The target is a phage portal protein, or possibly one domain of it: MSFDIFFKQNAIKKENKKIVVSERFKDENGNSAKFEIKAISAAEDQILRDACTELKELPKKKGQFAPTLNTTKYLSMLCAACIVYPELGNAELQDSYGVKTKPELLTAMLLPAEYQDLAAEIQNINGFKTQEDLTEEAKN

The starting design is a 69-residue minibinder: SDDASDEEKRDFMERFERMARRGDFDADEFDELEIAADRLSSRNPSLFWYFQNLMFYLYFLYLRRKRQQ

Structure prediction before any mutation:
Amino acid sequence: MSFDIFFKQNAIKKENKKIVVSERFKDENGNSAKFEIKAISAAEDQILRDACTELKELPKKKGQFAPTLNTTKYLSMLCAACIVYPELGNAELQDSYGVKTKPELLTAMLLPAEYQDLAAEIQNINGFKTQEDLTEEAKN
Amino acid sequence: SDDASDEEKRDFMERFERMARRGDFDADEFDELEIAADRLSSRNPSLFWYFQNLMFYLYFLYLRRKRQQ
């Protein structure tokens, strides 16, 4: 009884957020279309980190390799995983940009600055620490 | 604090700042810094997002320059 609050169906869910990422996509009324984004669980994030970890050769020790998170792949997979709308898995949409996966579609749709703004929003909804918080921690 | 760890963080930041000022770095330079960021994050897990955001910044800078080619 006392721990029923921890069951999945009783947990308060983080609300999705609708944001304008790019003014280049207009709805029928001429307004900029909104992306809908969500938070992911720690388990979902770990799956992404594992999928993006690659062996890379150490710069000063030829023939020696270390597991290393592929930064750009992780960013694209994280952002794609957090987007509810538009449906990045839609085959016709993917075909219109000439790509085959959700992360590829996202990076094809957006200008660099738009992608950067989206990445910031994705970090915010997931509760990742702000740059200010991270800077203070790095000083310790 | 660990002096070797502090020196490694300082070296990373100097390389990051140089690459960011130039805005023109190749894949090998990015990979080398990425490996350093991963090593630093493994030794200091609370700094994971700090280093990732620095790497993201370089990536977005690269994308903007490539867009203007």
């Amino acid at each position: 009884m006392s721990f029923d609050i921890f069951f999945k169906q009783n947990a308060i869910k983080k609300e999705n957020k609708k944001i304008v990422v790019s003014e280049r996509f207009k709805d029928e009324n001429g307004n900029s279309a909104k992306f809908e984004i969500k938070a992911i669980s720690a388990a979902e994030d770990q799956i992404l980190r594992d999928a993006c970890t690659e062996l890379k050769e150490l710069p000063k020790k030829k023939g020696q390799f270390a597991p290393t998170l592929n930064t750009t792949k992780y960013l694209s997979m994280l952002c794609a995983a957090c987007i509810v709308y538009p449906e990045l898995g839609n085959a016709e949409l993917q075909d219109s940009y000439g790509v085959k996966t959700k992360p590829e579609l996202l990076t094809a749709m957006l200008l660099p600055a738009e992608y950067q703004d989206l990445a910031a929003e994705i970090q915010n909804i997931n509760g990742f620490k702000t740059q200010e918080d991270l800077t203070e921690e790095a000083k310790n | 604090s660990d002096d070797a760890s502090d020196e490694e963080k300082r070296d990373f930041m100097e390389r990051f700042e140089r690459m960011a000022r130039r805005g023109d770095f190749d894949a090998d330079e990015f990979d080398e810094l990425e490996i350093a960021a991963d090593r630093l994050s493994s030794r200091n897990p609370s700094l994971f997002w700090y280093f990732q955001n620095l790497m993201f910044y370089l990536y977005f800078l690269y994308l903007r320059r490539k867009r203007q080619q």

The binder meets its target mainly through its second and third helices. Helix 2 lies along the target's K56, P59 and the stretch from T68 to T72. Helix 3 presents a run of aromatic side chains to a largely helical surface that includes the target's L75, A119, F128 and L134. Every structure and outcome here is computed, so none of the binding has been measured.

What happens with Y50D and F56D, both in binder helix 3? The variant is far inferior by the score. Y50 rests against the target's L134, T135 and A138, and F56 against its T71 and L75. With aspartates there, the binder has no reliable placement, probably because short, charged side chains cover such surfaces poorly.

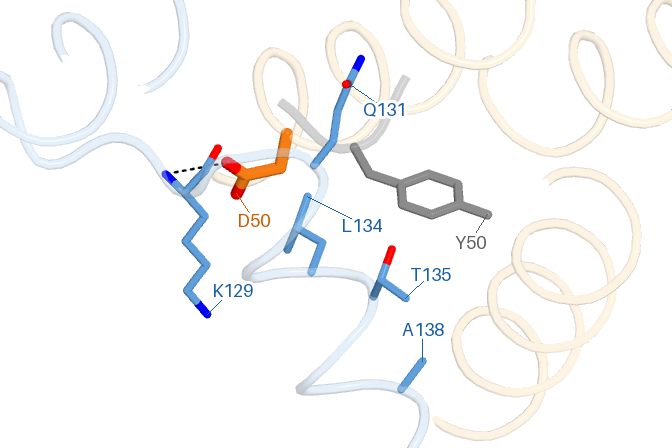
Y50D beside the target's L134, T135 and A138, with the old side chain gray, the new one orange and target residues blue. Here and below, any dashes link polar atoms that lie close in one sampled model; the text goes by what most predictions agree on, which may be fewer bonds.

How do Y59F and L63I fare, further along that helix? By the score, they are far inferior to the start. The binder shifts: F59 sits against the target's P112, whereas Y59 lay on its T72 and L75, and I63 loses the hold L63 had on P112. The salt bridges from binder D31 and E34 to target K56 also break. Even modest swaps can move a whole interface.

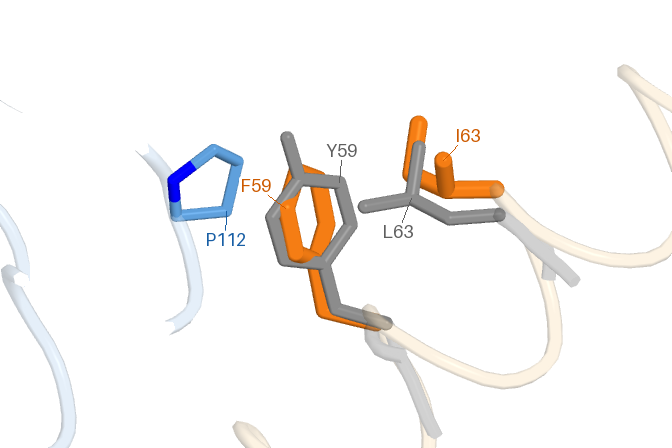
Y59F and L63I near the target's P112, with the old binder laid onto the new pose.

What about E34K in helix 2, with F48L and F60L in helix 3? This step is far inferior by the score, and yields no dependable docking. Besides its salt bridge, E34 hydrogen bonds to the target's T71, and a lysine would bring like charge toward target K56. The leucines replace larger rings: F48 against the target's R49 and L69, and F60 against its L75, Y115, Q116 and A119. Any of these swaps could be responsible.

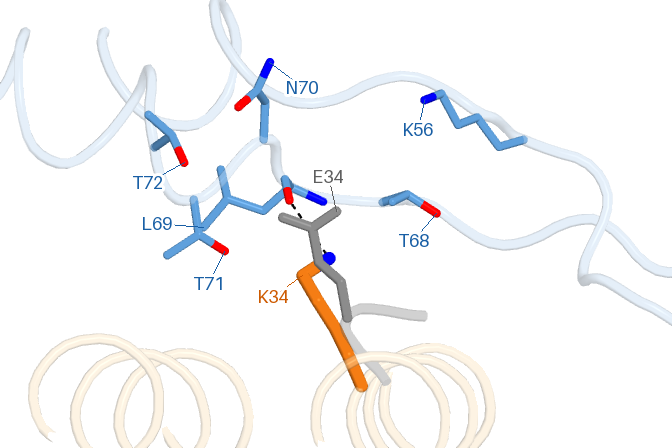
E34K with the target's K56 and T68 through T72.

Where do F60P and L63V lead? They give a design far inferior by the score. Binder P60 only grazes the target's Q116, V63 has no lasting partner, and the binder moves, again losing the D31 and E34 salt bridges. Proline lacks the backbone NH that a helix needs, so it may distort helix 3 as well as remove a broad contact.

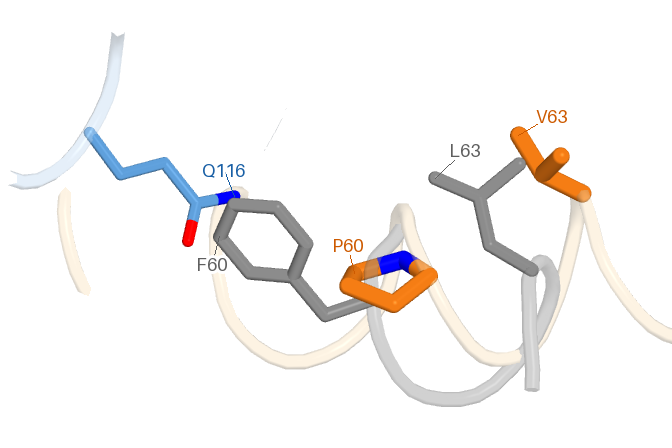
F60P and L63V near the target's Q116, with the old binder laid onto the new pose.

What comes of E34H with F48D? The pair is far inferior by the score, and the prediction cannot settle on a complex. Mostly neutral histidine is a poor stand-in for glutamate beside the target's K56. Aspartate might seem a match for the target's R49, but it likely leaves the neighboring L69 uncovered.

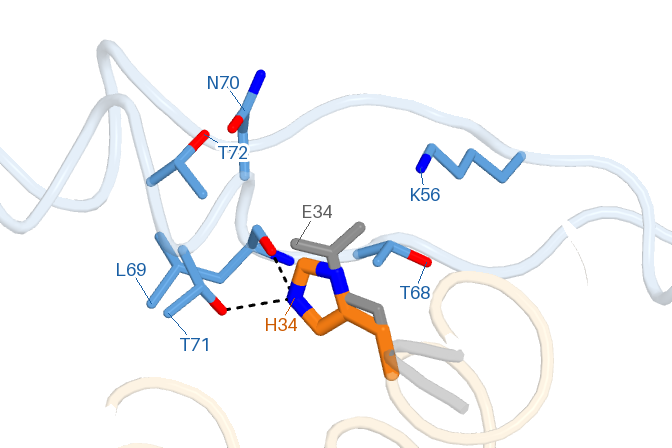
E34H beside the target's K56, N70 and T71.

How does the design respond to F30Y in helix 2 and F48Q? It comes out plainly inferior by the score. Y30 keeps the old contact with the target's T72 and hydrogen bonds to its T71, while binder Q52 gains a hydrogen bond to target R49. But Q48 only brushes R49 and loses the target's L69. The new polar contacts may not repay the lost packing.

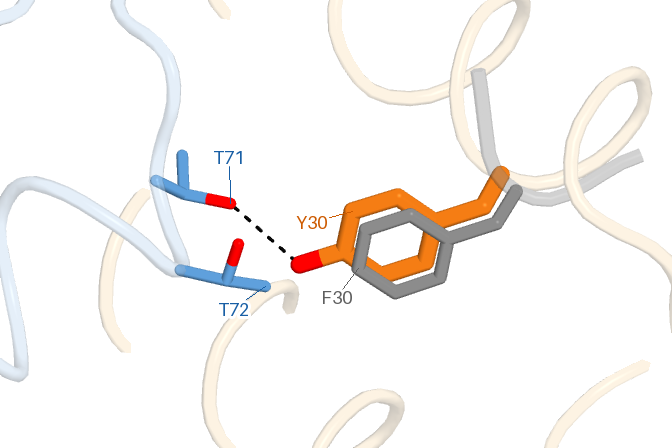
F30Y next to the target's T71 and T72.

What do E32Q, F48L and Q52A do together? The score marks them as far inferior, and no convincing complex forms. Binder E32 had leaned on the target's P59, while Q52 only skimmed its L69 and T71. Losing the F48 ring is a recurring suspect, though that swap is never made alone.

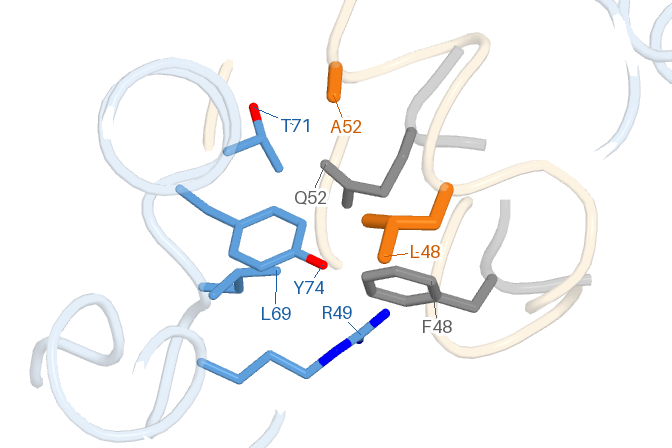
F48L and Q52A among the target's R49, L69, T71 and Y74.

And D31E and D38I in helix 2, with F48M? This variant is far inferior by the score, its position on the target uncertain. D31E keeps the charge facing the target's K56 but lengthens its reach. D38 sits against the target's T68 and hydrogen bonds to its L69 backbone, which an isoleucine side chain cannot do. Flexible methionine may also be a poor substitute for the flat F48 ring.

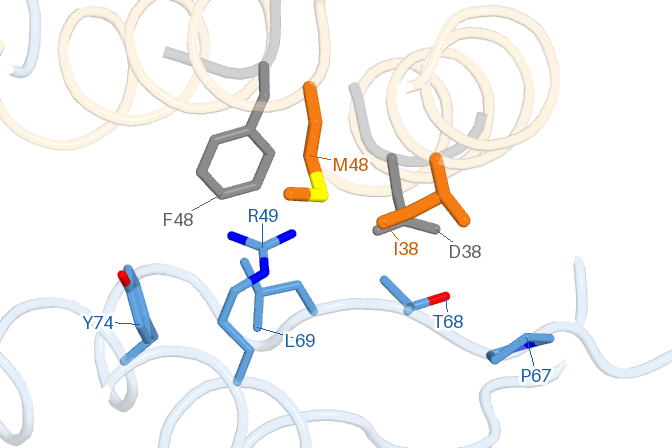
D38I and F48M near the target's R49, T68 and L69.

What if L47K, W49K and Y50K go into helix 3? The result is far inferior by the score, without a trustworthy placement. L47 had touched the target's E137 and A138, and W49 its Y74, Q123, F128 and L134. Changing both along with Y50 may strip too much hydrophobic surface at once, or crowd too much positive charge together.

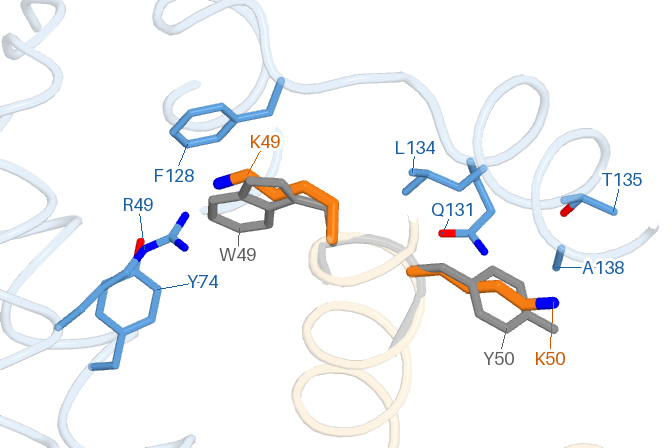
W49K and Y50K laid onto the earlier pose, near the target's Y74, F128 and L134.

How do E34D, R39Y and R64E compare? By the score, this step is far inferior. Binder Y39 reaches the target's L58 and P59, where R39 had no steady partner, but the binder shifts. D34 loses the salt bridge and hydrogen bonds of E34, hinting that length matters as well as charge. E64 gives up the hydrogen bond from R64 to the target's Q116.

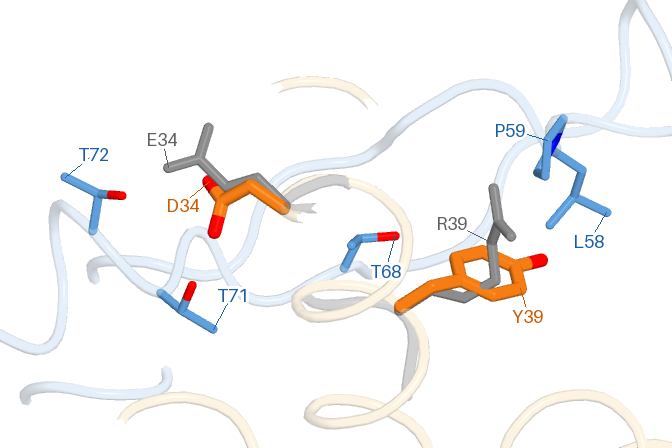
E34D and R39Y near the target's L58, P59 and T71, with the old binder laid onto the new pose.

What follows from D38S, L47K and W49L? The variant is about level by the score, so the start remains the best design so far. Small, polar S38 preserves the contact with the target's T68 and the bond to its L69 backbone. K47 hardly reaches the target's E137, and of the tryptophan's target partners, L49 keeps only F128. The broad W49 contact therefore seems dispensable.

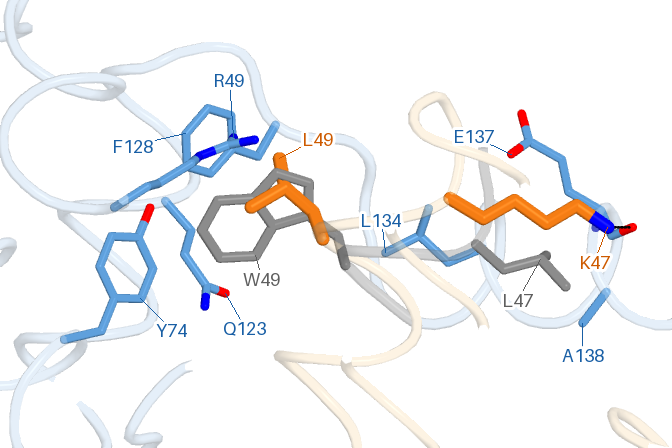
W49L and L47K near the target's F128, L134 and E137.

What is the effect of K9L in helix 1, with F48E and F60T? They prove far inferior by the score, leaving the binder without a clear docking position. K9 only grazed the target's A138 and N140, so the likelier cause is replacing the well-packed F48 and F60 rings with polar groups.

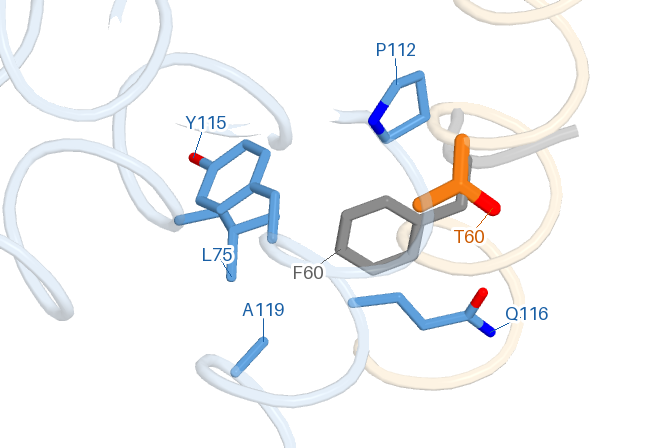
F60T laid onto the earlier pose, beside the target's L75, Q116 and A119.

How about D38T, W49K and Y57F? This step is plainly superior by the score, and all three swaps are carried forward. T38 keeps the contacts with the target's T68 and L69 backbone. K49 lies along the target's F128 and hydrogen bonds to its N126 backbone, a job that suits lysine's long carbon chain and polar tip. F57 just reaches the target's Q131, where Y57 had no stable contact, and binder Q52 settles against target Y74. No single swap can claim the gain, but W49K, also present in the earlier lysine trio, can evidently be accommodated.

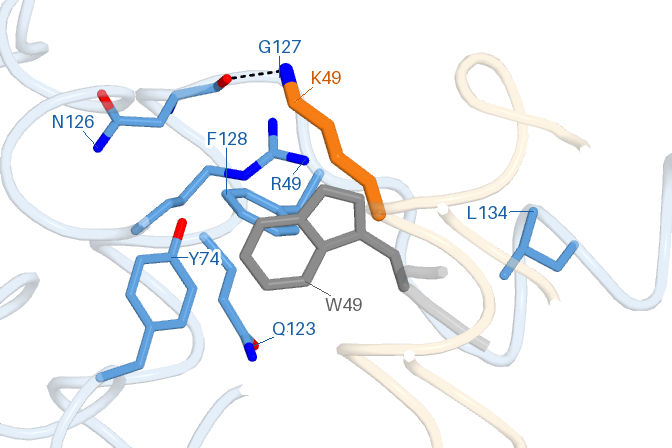
W49K among the target's Y74, N126 and F128.

What do E34R and Y50F make of this new design? The outcome is far inferior by the score. Binder R34 finds a salt bridge with the target's E54, but puts positive charge near its K56 and loses the hydrogen bonds to its T71. F50 touches the target's L134 just as Y50 did, which makes the charge reversal the more likely cause.

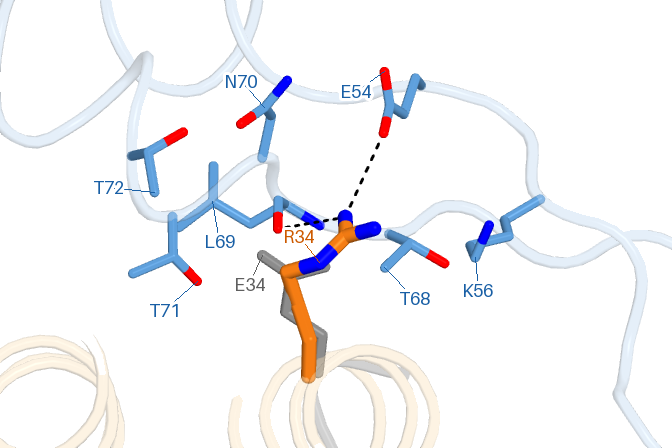
E34R with the target's E54, K56, L69 and T71.

Where do F30L, F60Y and R67V land? They are plainly inferior by the score to the best design so far. Binder L30 loses the target's T71, and position 67 has no steady contact before or after. Y60 retains the target's Q116 but lets go of its L75, Y115 and A119, suggesting that this largely nonpolar patch has little use for an added hydroxyl.

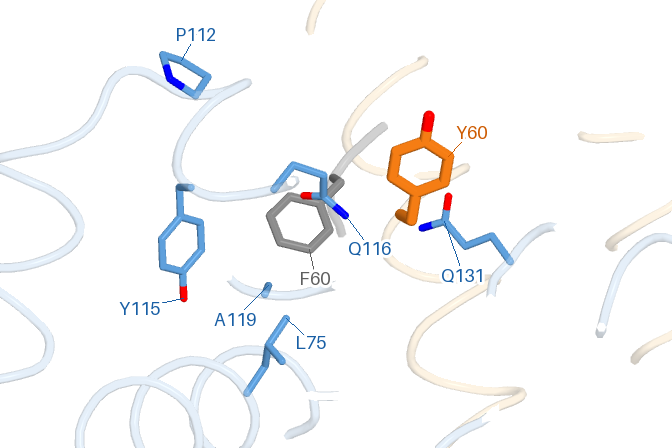
F60Y near the target's L75, Y115, Q116 and A119.

What changes with S42R in helix 2 and N53S in helix 3? The pair is plainly superior by the score, and both swaps are kept. Long R42 reaches the target's P67, whereas S42 had no steady partner. S53 gives up the contacts N53 made with the target's Q123 and F128, but keeps the hydrogen bond to its K129 backbone and nestles against that residue. Binder Q52 gains target F128, F57 gains target L134, and R64 bonds to target Q131. The smaller serine may let helix 3 settle more snugly, though either swap could drive the gain.

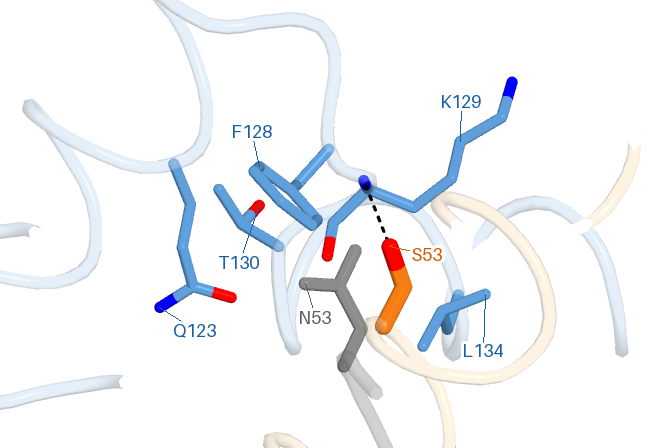
N53S beside the target's Q123, F128 and K129.

What do E17R in helix 1, S41A and Q52I bring? The score is essentially unchanged, and the swaps are not kept. R17 makes new hydrogen bonds to the target's E137 and N140 backbone, while position 41 stays without a partner. I52 adds the target's L69 and T71 to the Y74 and F128 that Q52 touched. Binder F30 and R67 lose contacts, but the contacts alone do not explain the tie.

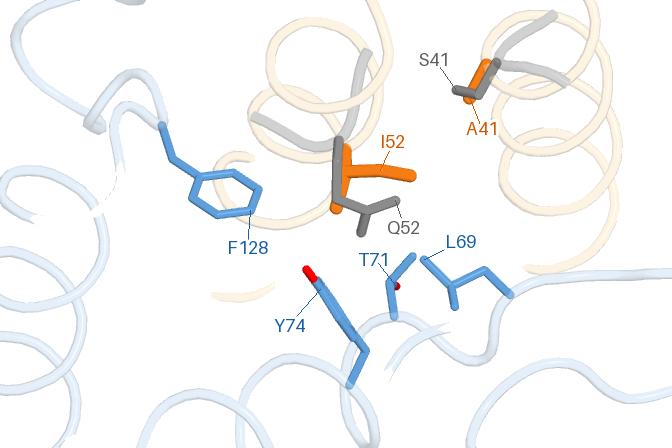
Q52I and S41A with the target's L69, T71, Y74 and F128.

How do T38S, L54P and R64E turn out? This variant is far inferior by the score, with no reliable placement. Serine at 38 was tolerated earlier, so suspicion falls on the other swaps. Proline replaces a leucine that rests against the target's L134 and may kink helix 3, while R64E removes the arginine that bonds to the target's Q131.

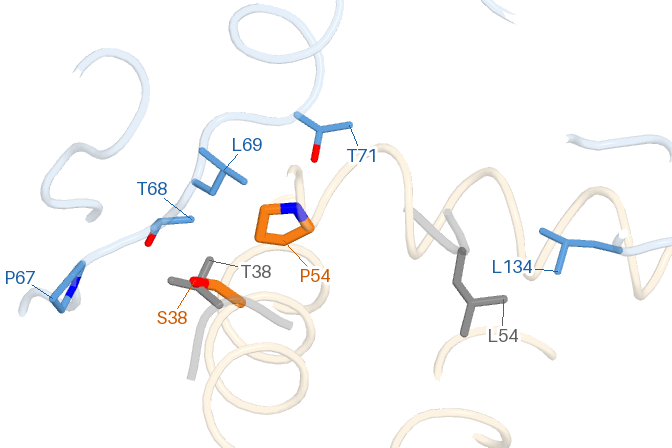
T38S and L54P laid onto the earlier pose, near the target's T68, L69 and L134.

The best design overall carries D38T, S42R, W49K, N53S and Y57F. It is far superior to the start by the score, and its interface is predicted with confidence: SDDASDEEKRDFMERFERMARRGDFDADEFDELEIAATRLSRRNPSLFKYFQSLMFFLYFLYLRRKRQQ

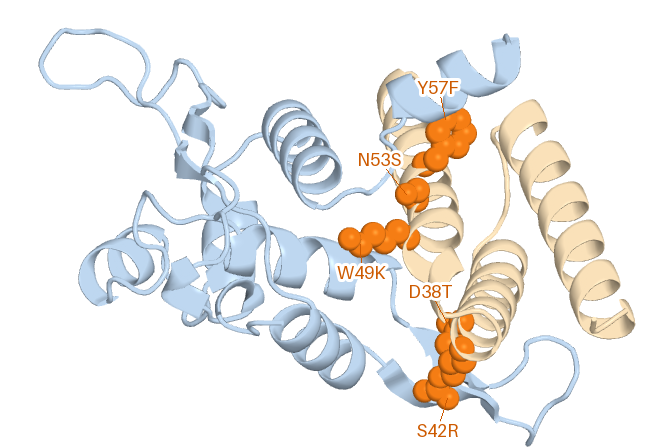
The final complex, with the target pale blue, the binder pale orange and the side chains that differ from the start as orange spheres.

So what does this target want? Since swaps always came in groups, the lessons for individual positions are inferences. On binder helix 2, the predictions favor D31 and E34 facing the target's K56, with glutamate's length at 34 to reach the target's T71 as well. They favor a small polar residue at 38, such as threonine, for the target's L69 backbone, and a long arginine at 42 for its P67.

On helix 3, they favor an aromatic core: F48 against the target's R49, L69, Y74 and F128, F56 and Y59 around its L75, and F60 over its L75 and A119. Around that core, the preferred design has binder K49 and S53 bonding to the target backbone on either side of F128, binder L54 and F57 covering the target's L134, and binder R64 reaching the target's Q131.

The predictions disfavor reversing or shortening the binder's acid at 34, replacing its phenylalanines at 48, 56 or 60, and putting proline into helix 3. Changes at binder Y50 and L63 also appear only in inferior variants, although neither holds a steady contact in the best design. Extra contacts elsewhere do not by themselves improve predicted binding.